The target was a DUF2750 domain-containing protein: MDFTSVTHLHPLPKEFLLKISILKFLMYTGSLWGLYYNGWAMTSDHQDHIFPFWLTSFQAKKYAKKYWPNYTPRRITHENFQLALLPTLSRLNVLPTLYHTTQKFKLSCHQMTYLFFNQPKMV

The starting antibody Fv, with its heavy chain (HC) and light chain (LC) each numbered sequentially, was: VH: QVQLVQSGAEVKKPGASVKVSCKAFGYNFLTNNIHWVRQAPGQGLEWVGWIKPFDGDTRYAQKFQGRVTMTRDTSISTAYMELSRLRSDDTAVYYCARLTGNQPFALASWGQGTMVTVSS VL: DIQMTQSPSSVSASVGDRVTIACQASQYINYALNWYQQRPGKAPQLLIYAADNLQSGVPSRFSGSGSGTDFTLTINSLQPEDFATYYCQQNYRLLYTFGGGTKLEIK

Co-folded model of the target and the binder:
């Protein structure tokens, strides 16, 4: 709950915020895709460790042909993304990053959960 | 089989430079960072830096900033580490190592090491 | 930079003993902590990644625990091949750092 200790959060770009409703819809109605070749594709930019993901297998495959040869799209179910992947990425300080067209939107695991995967179950 | 094969031992004088190579086999060279780690005789492991083979981006430990240059040749799947203005305390075994997708950001595969000796 | 402090710097033990090795980070690193074994004259080998995950092929007598800043490697029922030097290493930041190492010797 300590806002001053949240070191992994990045400001969301205005472009992302303008698209948030359509991106939520696409994520809800579609599948999530990573690139796979004997392990998930991951990388680092100058600031963070990155897990890239796509909203379509076509965009993932197009990216792989140019930047990650031999990697192929692999589907990640919403359940696996939320319940398995995000906790693992959070433990390792890795940011899920949406690669959409030519843009890359880095999200903390908290931001992903808050924006795209409904609030934790209230008991 | 993933394998990292390094160039042979080097003997250098103080003030010279050394360039160590690391050739990758059995995986797509472009997809994972190559890290360099050194170990002086009787001492612990010391991280030197990494290079991203796809675009050549690098990060160096502060101690080596300004003296180390990491490069690669993607056509032969080979990474290089060059250390300049050598001193006797640069005498060490230099290892290359790589990440794997199954152990993200851990150094799962290591080269055999290259002994660099700096002596007058 | 994130400093990694290992203790003890060396330990003597007998085959069959249980040994624990500590590693402390100078700042929060969540679970981004790996353990390596280095036998004399050999390259290091990954034992444990992400604090508590056993690398494929590593015997179950090895285990890792901890999070945040304090981490432990435990070796249950030491075998002759376990006498080596052990290193922790953080990958929370892009600039990796290793602990100083713990040498495990035959008593």
């Amino acid at each position: 709950m300590d806002f001053t200790s949240v070191t992994h959060l990045h400001p969301l770009p205005k472009e992302f915020l303008l698209k948030i409703s359509i991106l939520k819809f696409l994520m809800y109605t579609g599948s999530l895709w990573g690139l796979y070749y004997n392990g998930w594709a991951m990388t680092s930019d100058h600031q963070d460790h990155i897990f890239p993901f796509w909203l379509t297998s076509f965009q993932a495959k197009k990216y792989a042909k140019k930047y990650w040869p031999n990697y192929t799209p692999r589907r990640i179910t919403h359940e696996n993304f939320q319940l398995a992947l995000l906790p693992t990425l959070s433990r390792l300080n890795v940011l899920p990053t949406l690669y959409h067209t030519t843009q890359k939107f880095k999200l903390s695991c908290h931001q992903m959960t808050y924006l795209f995967f409904n609030q934790p179950k209230m008991v | 089989q993933v394998q990292l094969v390094q160039s042979g031992a080097e003997v250098k004088k103080p003030g010279a430079s050394v360039k160590v190579s690391c050739k990758a086999f059995g995986y797509n060279f472009l997809t994972n960072n190559i890290h360099w780690v050194r170990q002086a005789p009787g001492q612990g492991l010391e991280w030197v830096g990494w290079i991203k083979p796809f675009d050549g981006d690098t990060r160096y430990a502060q101690k080596f900033q300004g003296r180390v240059t990491m490069t690669r040749d993607t056509s032969i799947s080979t990474a290089y580490m060059e250390l300049s203005r050598l001193r006797s305390d640069d005498t060490a075994v230099y290892y290359c190592a790589r990440l794997t997708g199954n152990q993200p950001f851990a150094l799962a595969s290591w080269g055999q090491g290259t002994m660099v000796t700096v002596s007058s | 930079d994130i400093q990694m402090t290992q203790s003890p710097s060396s330990v003597s033990a007998s085959v069959g003993d249980r040994v624990t090795i500590a590693c402390q980070a100078s700042q929060y690193i969540n679970y981004a902590l790996n353990w390596y074994q280095q036998r004399p004259g050999k390259a290091p080998q990954l034992l444990i990644y992400a604090a508590d995950n056993l690398q494929s092929g590593v015997p179950s007598r090895f285990s890792g625990s901890g999070s945040g800043t304090d981490f432990t490697l435990t070796i249950n029922s030491l075998q002759p091949e376990d006498f080596a030097t052990y290193y922790c290493q953080q990958n929370y930041r892009l600039l990796y750092t290793f602990g100083g190492g713990t040498k495990l010797e035959i008593k």

Nothing was measured in the lab, and every structure and outcome here is a computational prediction.

The first trial put histidine in place of HC Arg59 and glutamine in place of HC Phe105. The variant's predicted affinity for the target was far lower than that of the starting design, which remained the incumbent. Arg59, in CDR-H2, had lain against target His46 and hydrogen-bonded to its backbone, while Phe105, in CDR-H3, had nestled among target Met42, His49 and Val94. The variant could not be placed reliably on the target. A polar amide is probably a poor replacement for a ring in that largely hydrophobic patch, though the two substitutions could not be judged separately.

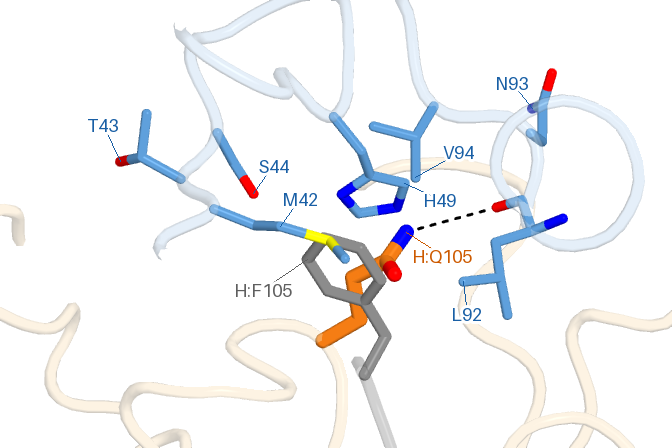
Glutamine in place of HC Phe105 near target Met42, His49 and Val94, with the old side chain gray, the new one orange and target residues blue. In every panel, a dashed line is a polar contact in that particular model; the text goes by what most predictions agree on, which may be fewer bonds.

The second trial placed tryptophan at LC Tyr31 and phenylalanine at LC Ala32, both in CDR-L1. Modeling suggested that the binder lost a great deal of affinity. Tyr31 had rested on target Arg91, their backbones joined by a hydrogen bond, and Ala32 had just grazed target Arg91 and Leu92. No dependable binding arrangement emerged for the variant, so it is only an inference that the added bulk crowded this close approach of main chains.

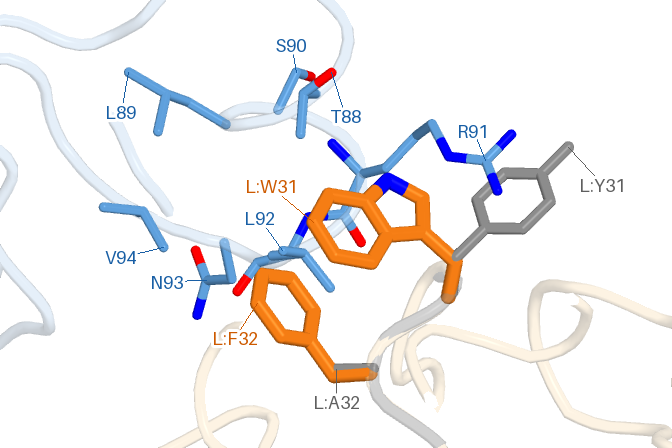
Tryptophan in place of LC Tyr31 and phenylalanine in place of LC Ala32, overlaid on the earlier design's pose beside target Arg91 and Leu92.

Next came threonine in place of HC Pro104 and phenylalanine in place of LC Ala50. The change seemed to hurt predicted binding. Pro104 had sat against target Met42, and Ala50, in CDR-L2, had touched target Leu92 while its backbone hydrogen-bonded to target Arg91. The positions of the new residues were uncertain. Losing proline may have loosened CDR-H3, or the phenyl ring may have been too large for a space occupied by a methyl group.

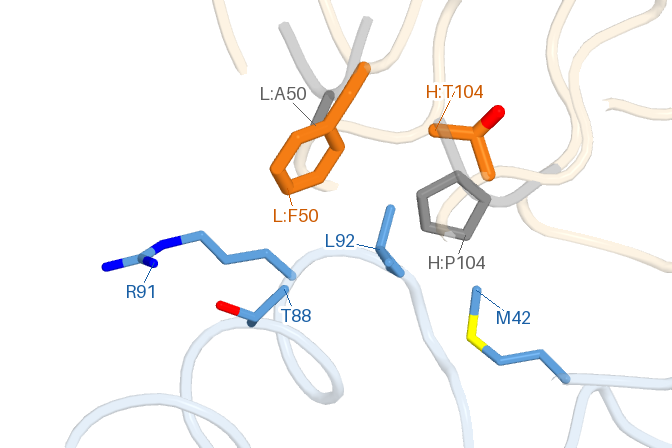
Phenylalanine in place of LC Ala50 and threonine in place of HC Pro104, with target Met42, Arg91 and Leu92.

The fourth trial put glutamate in place of HC Asn33, in CDR-H1. With this substitution, binding was expected to increase, and the variant became the incumbent. The asparagine had made no persistent contact, whereas the glutamate hydrogen-bonded to target Thr43 and to the backbone of target Ser44. Its extra methylene probably brought a good hydrogen-bond acceptor within reach of that loop. Elsewhere, LC Tyr96 settled against target His49.

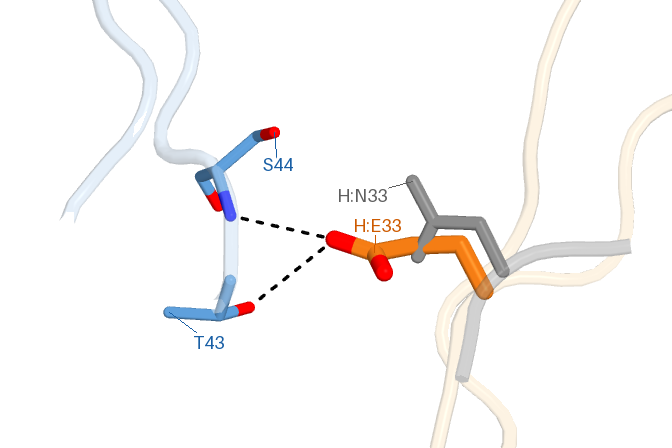
Glutamate in place of HC Asn33, beside target Thr43 and Ser44.

The fifth trial combined serine in place of the new HC Glu33 with leucine in place of HC Thr58. The prediction classed this mutant as affinity-reducing, so Glu33 stayed. Serine kept neither the bond to target Thr43 nor that to Ser44, consistent with a need for reach at this position. But the backbone hydrogen bond from Thr58 to target His46 also disappeared, with leucine offering no lasting contact in return, so either loss could have mattered.

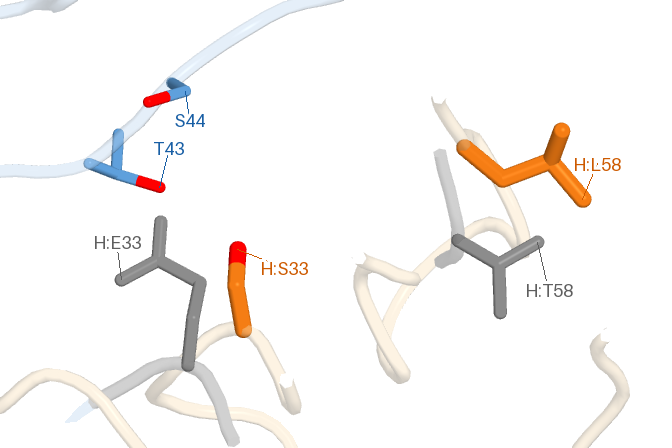
Serine in place of HC Glu33 and leucine in place of HC Thr58, with target Thr43 and Ser44.

In CDR-L3, the sixth trial put phenylalanine in place of LC Asn91 and serine in place of LC Arg93. Computed affinity was higher than the incumbent's, and both substitutions were carried forward. Phe91 preserved the backbone hydrogen bond to target His49 and added packing against target Leu92, a natural partner for an aromatic ring. Ser93, like the arginine, only skimmed target His49. Meanwhile LC Ala32 eased away from target Leu92, and LC Tyr96 from target His49. The new hydrophobic contact is a plausible explanation, but removing the arginine's charge may also have contributed.

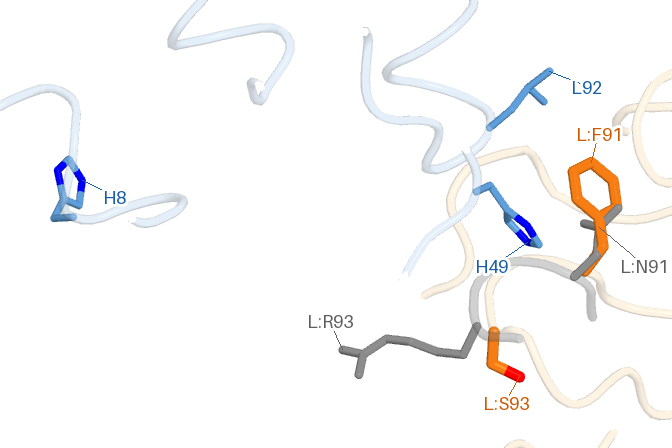
Phenylalanine in place of LC Asn91 and serine in place of LC Arg93, with target His49 and Leu92.

The seventh trial introduced glutamate in place of HC Asn102 and glutamine in place of LC Ala32. Modeling indicated a large loss of affinity. Asn102, in CDR-H3, had leaned on target Asn38, and Ala32 had lain at the edge of contact with target Arg91 and Leu92. The variant gave no trustworthy complex to inspect. Once again, a larger residue at LC position 32 accompanied a steep decline, suggesting limited room there, although the new charge in CDR-H3 could also have been responsible.

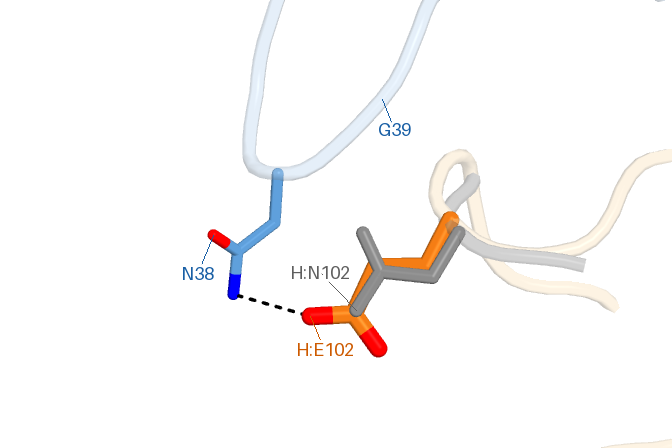
Glutamate in place of HC Asn102, near target Asn38 and Gly39.

The eighth trial put asparagine in place of HC Lys52 and methionine in place of HC Gly101. For this variant, binding was expected to fall far below the incumbent's. Asn52 retained the lysine's hydrogen bond to the backbone of target Ser44. Gly101 had brushed target Asn38, Gly39, Trp40 and Tyr71, and methionine now pressed against that tyrosine. These contacts did not explain the decline.

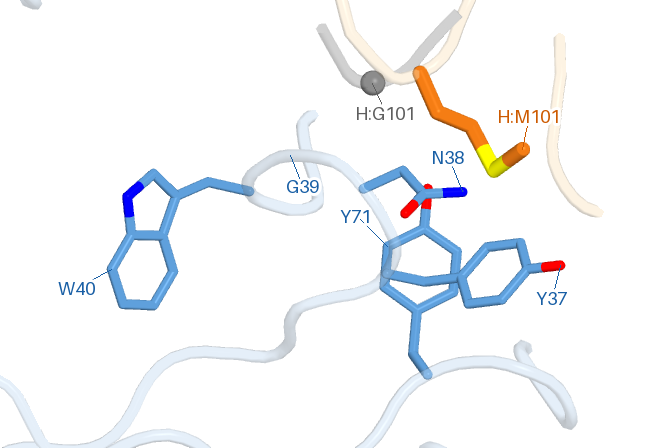
Methionine in place of HC Gly101, among target Asn38, Gly39, Trp40 and Tyr71.

The ninth trial made a single substitution, aspartate in place of LC Asn30. It seemed to do little to predicted binding, and the incumbent stood. The asparagine's hydrogen bond to the backbone of target Ser90 was lost, while packing against target Arg91 persisted. Either that bond was worth little, or a negative charge near the arginine made up for it, though no salt bridge appeared.

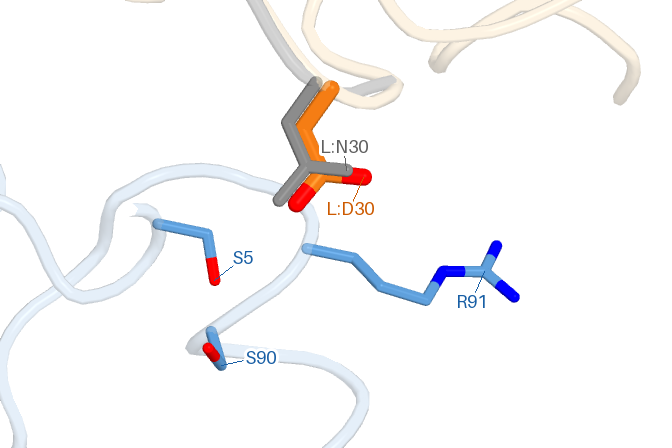
Aspartate in place of LC Asn30, beside target Ser90 and Arg91.

The tenth trial paired serine in place of HC Arg59 with lysine in place of LC Tyr31. The mutant was predicted to be affinity-neutral and was not kept. Serine gave up the arginine's hydrogen bond and scarcely reached target His46. Lysine reproduced the tyrosine's backbone bond and packing with target Arg91, and LC Ala32 regained contact with target Leu92. Apparently neither original side chain was indispensable, which pointed toward the loss of HC Phe105 as the likelier problem in the first trial.

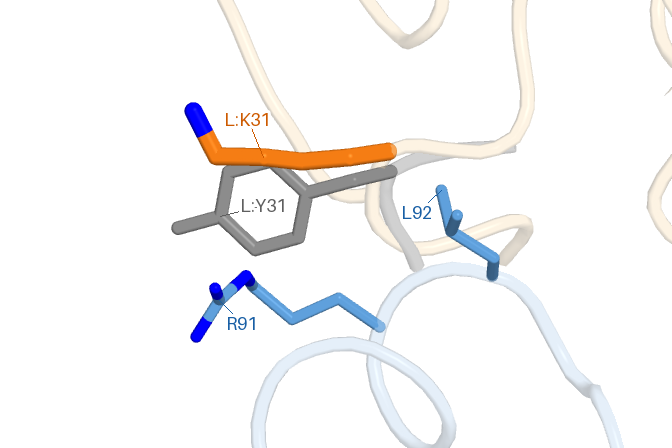
Lysine in place of LC Tyr31, beside target Arg91 and Leu92.

The eleventh trial put phenylalanine in place of HC Asn32 and tyrosine in place of HC Arg59. Modeled affinity was higher, and this variant took over as the incumbent. Asn32 had lacked a stable contact, and Phe32 only lightly touched target Tyr71. Tyr59 lay against target His46 without the arginine's hydrogen bond. Nearby, HC Thr31 gained a hydrogen bond to the backbone of target Pro69, and HC Trp50 closed onto target Ser44. An aromatic ring suits a histidine neighbor, but the benefit may have come partly from these indirect adjustments, and it could not be assigned to either substitution alone.

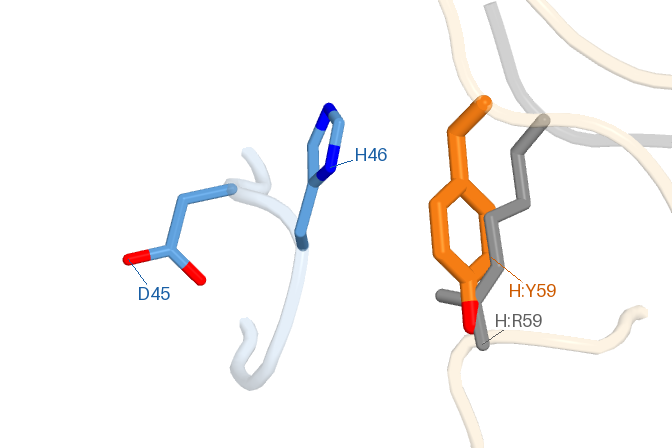
Tyrosine in place of HC Arg59, next to target Asp45 and His46.

The twelfth trial put histidine in place of both HC Asp57 and HC Asn102. According to the modeling, the binder lost affinity. Asp57, in CDR-H2, had packed against and hydrogen-bonded to target His46. His57 held no consistent contact, and the neighboring backbone bond from HC Thr58 to target His46 went too. Since His102 still rested on target Asn38 as the asparagine had, the likelier cause was removal of a carboxylate well suited to pairing with the target's imidazole.

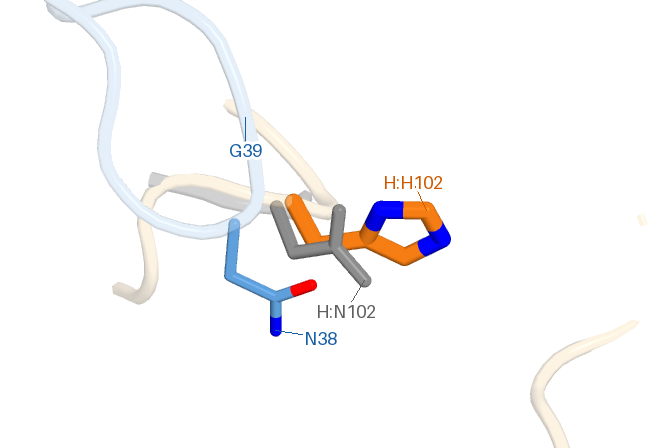
Histidine in place of HC Asn102, near target Asn38 and Gly39.

The thirteenth trial brought isoleucine in place of HC Phe32 and leucine in place of HC Gly101. The change appeared to leave predicted binding about level, so the incumbent was retained. Isoleucine lost the light touch on target Tyr71, and HC Thr31 lost its bond to target Pro69. Leucine traded the glycine's glancing contacts for packing against target Tyr37, which may have offset those losses. Position 101 could evidently accept a sizable side chain, so bulk alone was unlikely to explain the eighth trial.

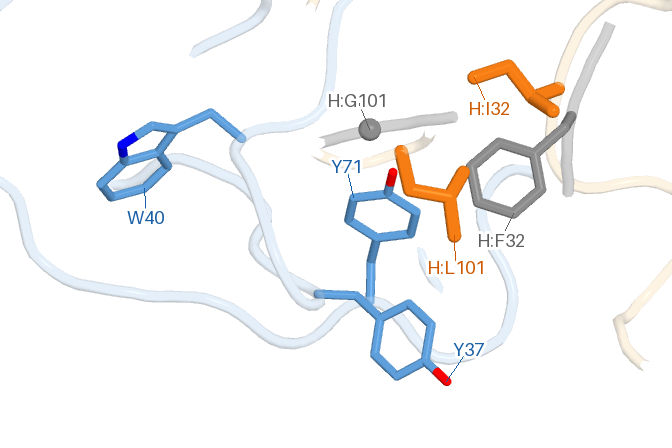
Leucine in place of HC Gly101 and isoleucine in place of HC Phe32, with target Tyr37, Trp40 and Tyr71.

The fourteenth trial put glutamine in place of HC Asp57 and tryptophan in place of LC Tyr31. With both present, binding was expected to decrease relative to the incumbent. Glutamine lost the aspartate's hydrogen bond and packing with target His46, merely skirting target residues Ser44 to His46. Tryptophan kept the tyrosine's backbone bond and packing with target Arg91. This again implicated the loss of Asp57, and hinted that phenylalanine at LC position 32 had been the more disruptive substitution in the second trial.

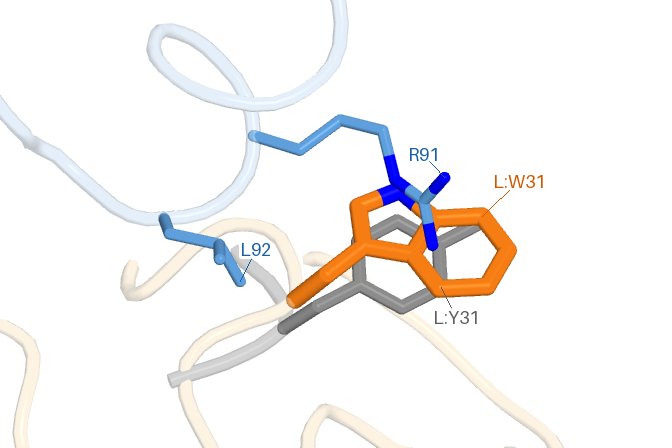
Tryptophan in place of LC Tyr31, beside target Arg91 and Leu92.

The best design overall came from the eleventh trial and had this sequence: VH: QVQLVQSGAEVKKPGASVKVSCKAFGYNFLTFEIHWVRQAPGQGLEWVGWIKPFDGDTYYAQKFQGRVTMTRDTSISTAYMELSRLRSDDTAVYYCARLTGNQPFALASWGQGTMVTVSS VL: DIQMTQSPSSVSASVGDRVTIACQASQYINYALNWYQQRPGKAPQLLIYAADNLQSGVPSRFSGSGSGTDFTLTINSLQPEDFATYYCQQFYSLLYTFGGGTKLEIK

It carried HC Phe32, Glu33 and Tyr59 together with LC Phe91 and Ser93. It was predicted to bind far better than the starting design, with a confidently modeled interface.

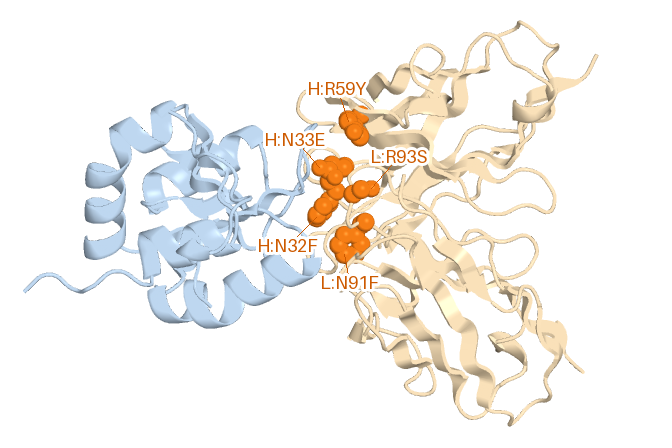
The whole final complex, with the target pale blue, the binder pale orange and the side chains that differ from the start as orange spheres.

Taken together, the predictions favored a binder that met the target's loop from Thr43 to His46 with hydrogen bonds flanked by aromatic rings. The clearest preference was for glutamate at HC position 33, long enough to reach target Thr43 and the only improvement made by a lone substitution. HC Lys52 bonded to target Thr43 and Ser44, HC Asp57 and the Thr58 backbone held target His46, and HC Trp50 and Tyr59 packed alongside. At the edge, HC Thr31 engaged target Pro69 when phenylalanine was its neighbor.

On the target's hydrophobic surface, the favored design placed HC Pro104 on Met42, HC Phe105 among Met42, His49 and Val94, and LC Phe91 against Leu92. LC position 31 bonded to target Arg91 through its backbone, and tyrosine, lysine and tryptophan could each maintain that contact. Although the evidence came from paired substitutions, the predictions argued against enlarging LC Ala32 or Ala50, putting polar residues at HC positions 104 and 105, shortening HC Glu33, replacing HC Asp57, or combining asparagine at HC position 52 with methionine at 101.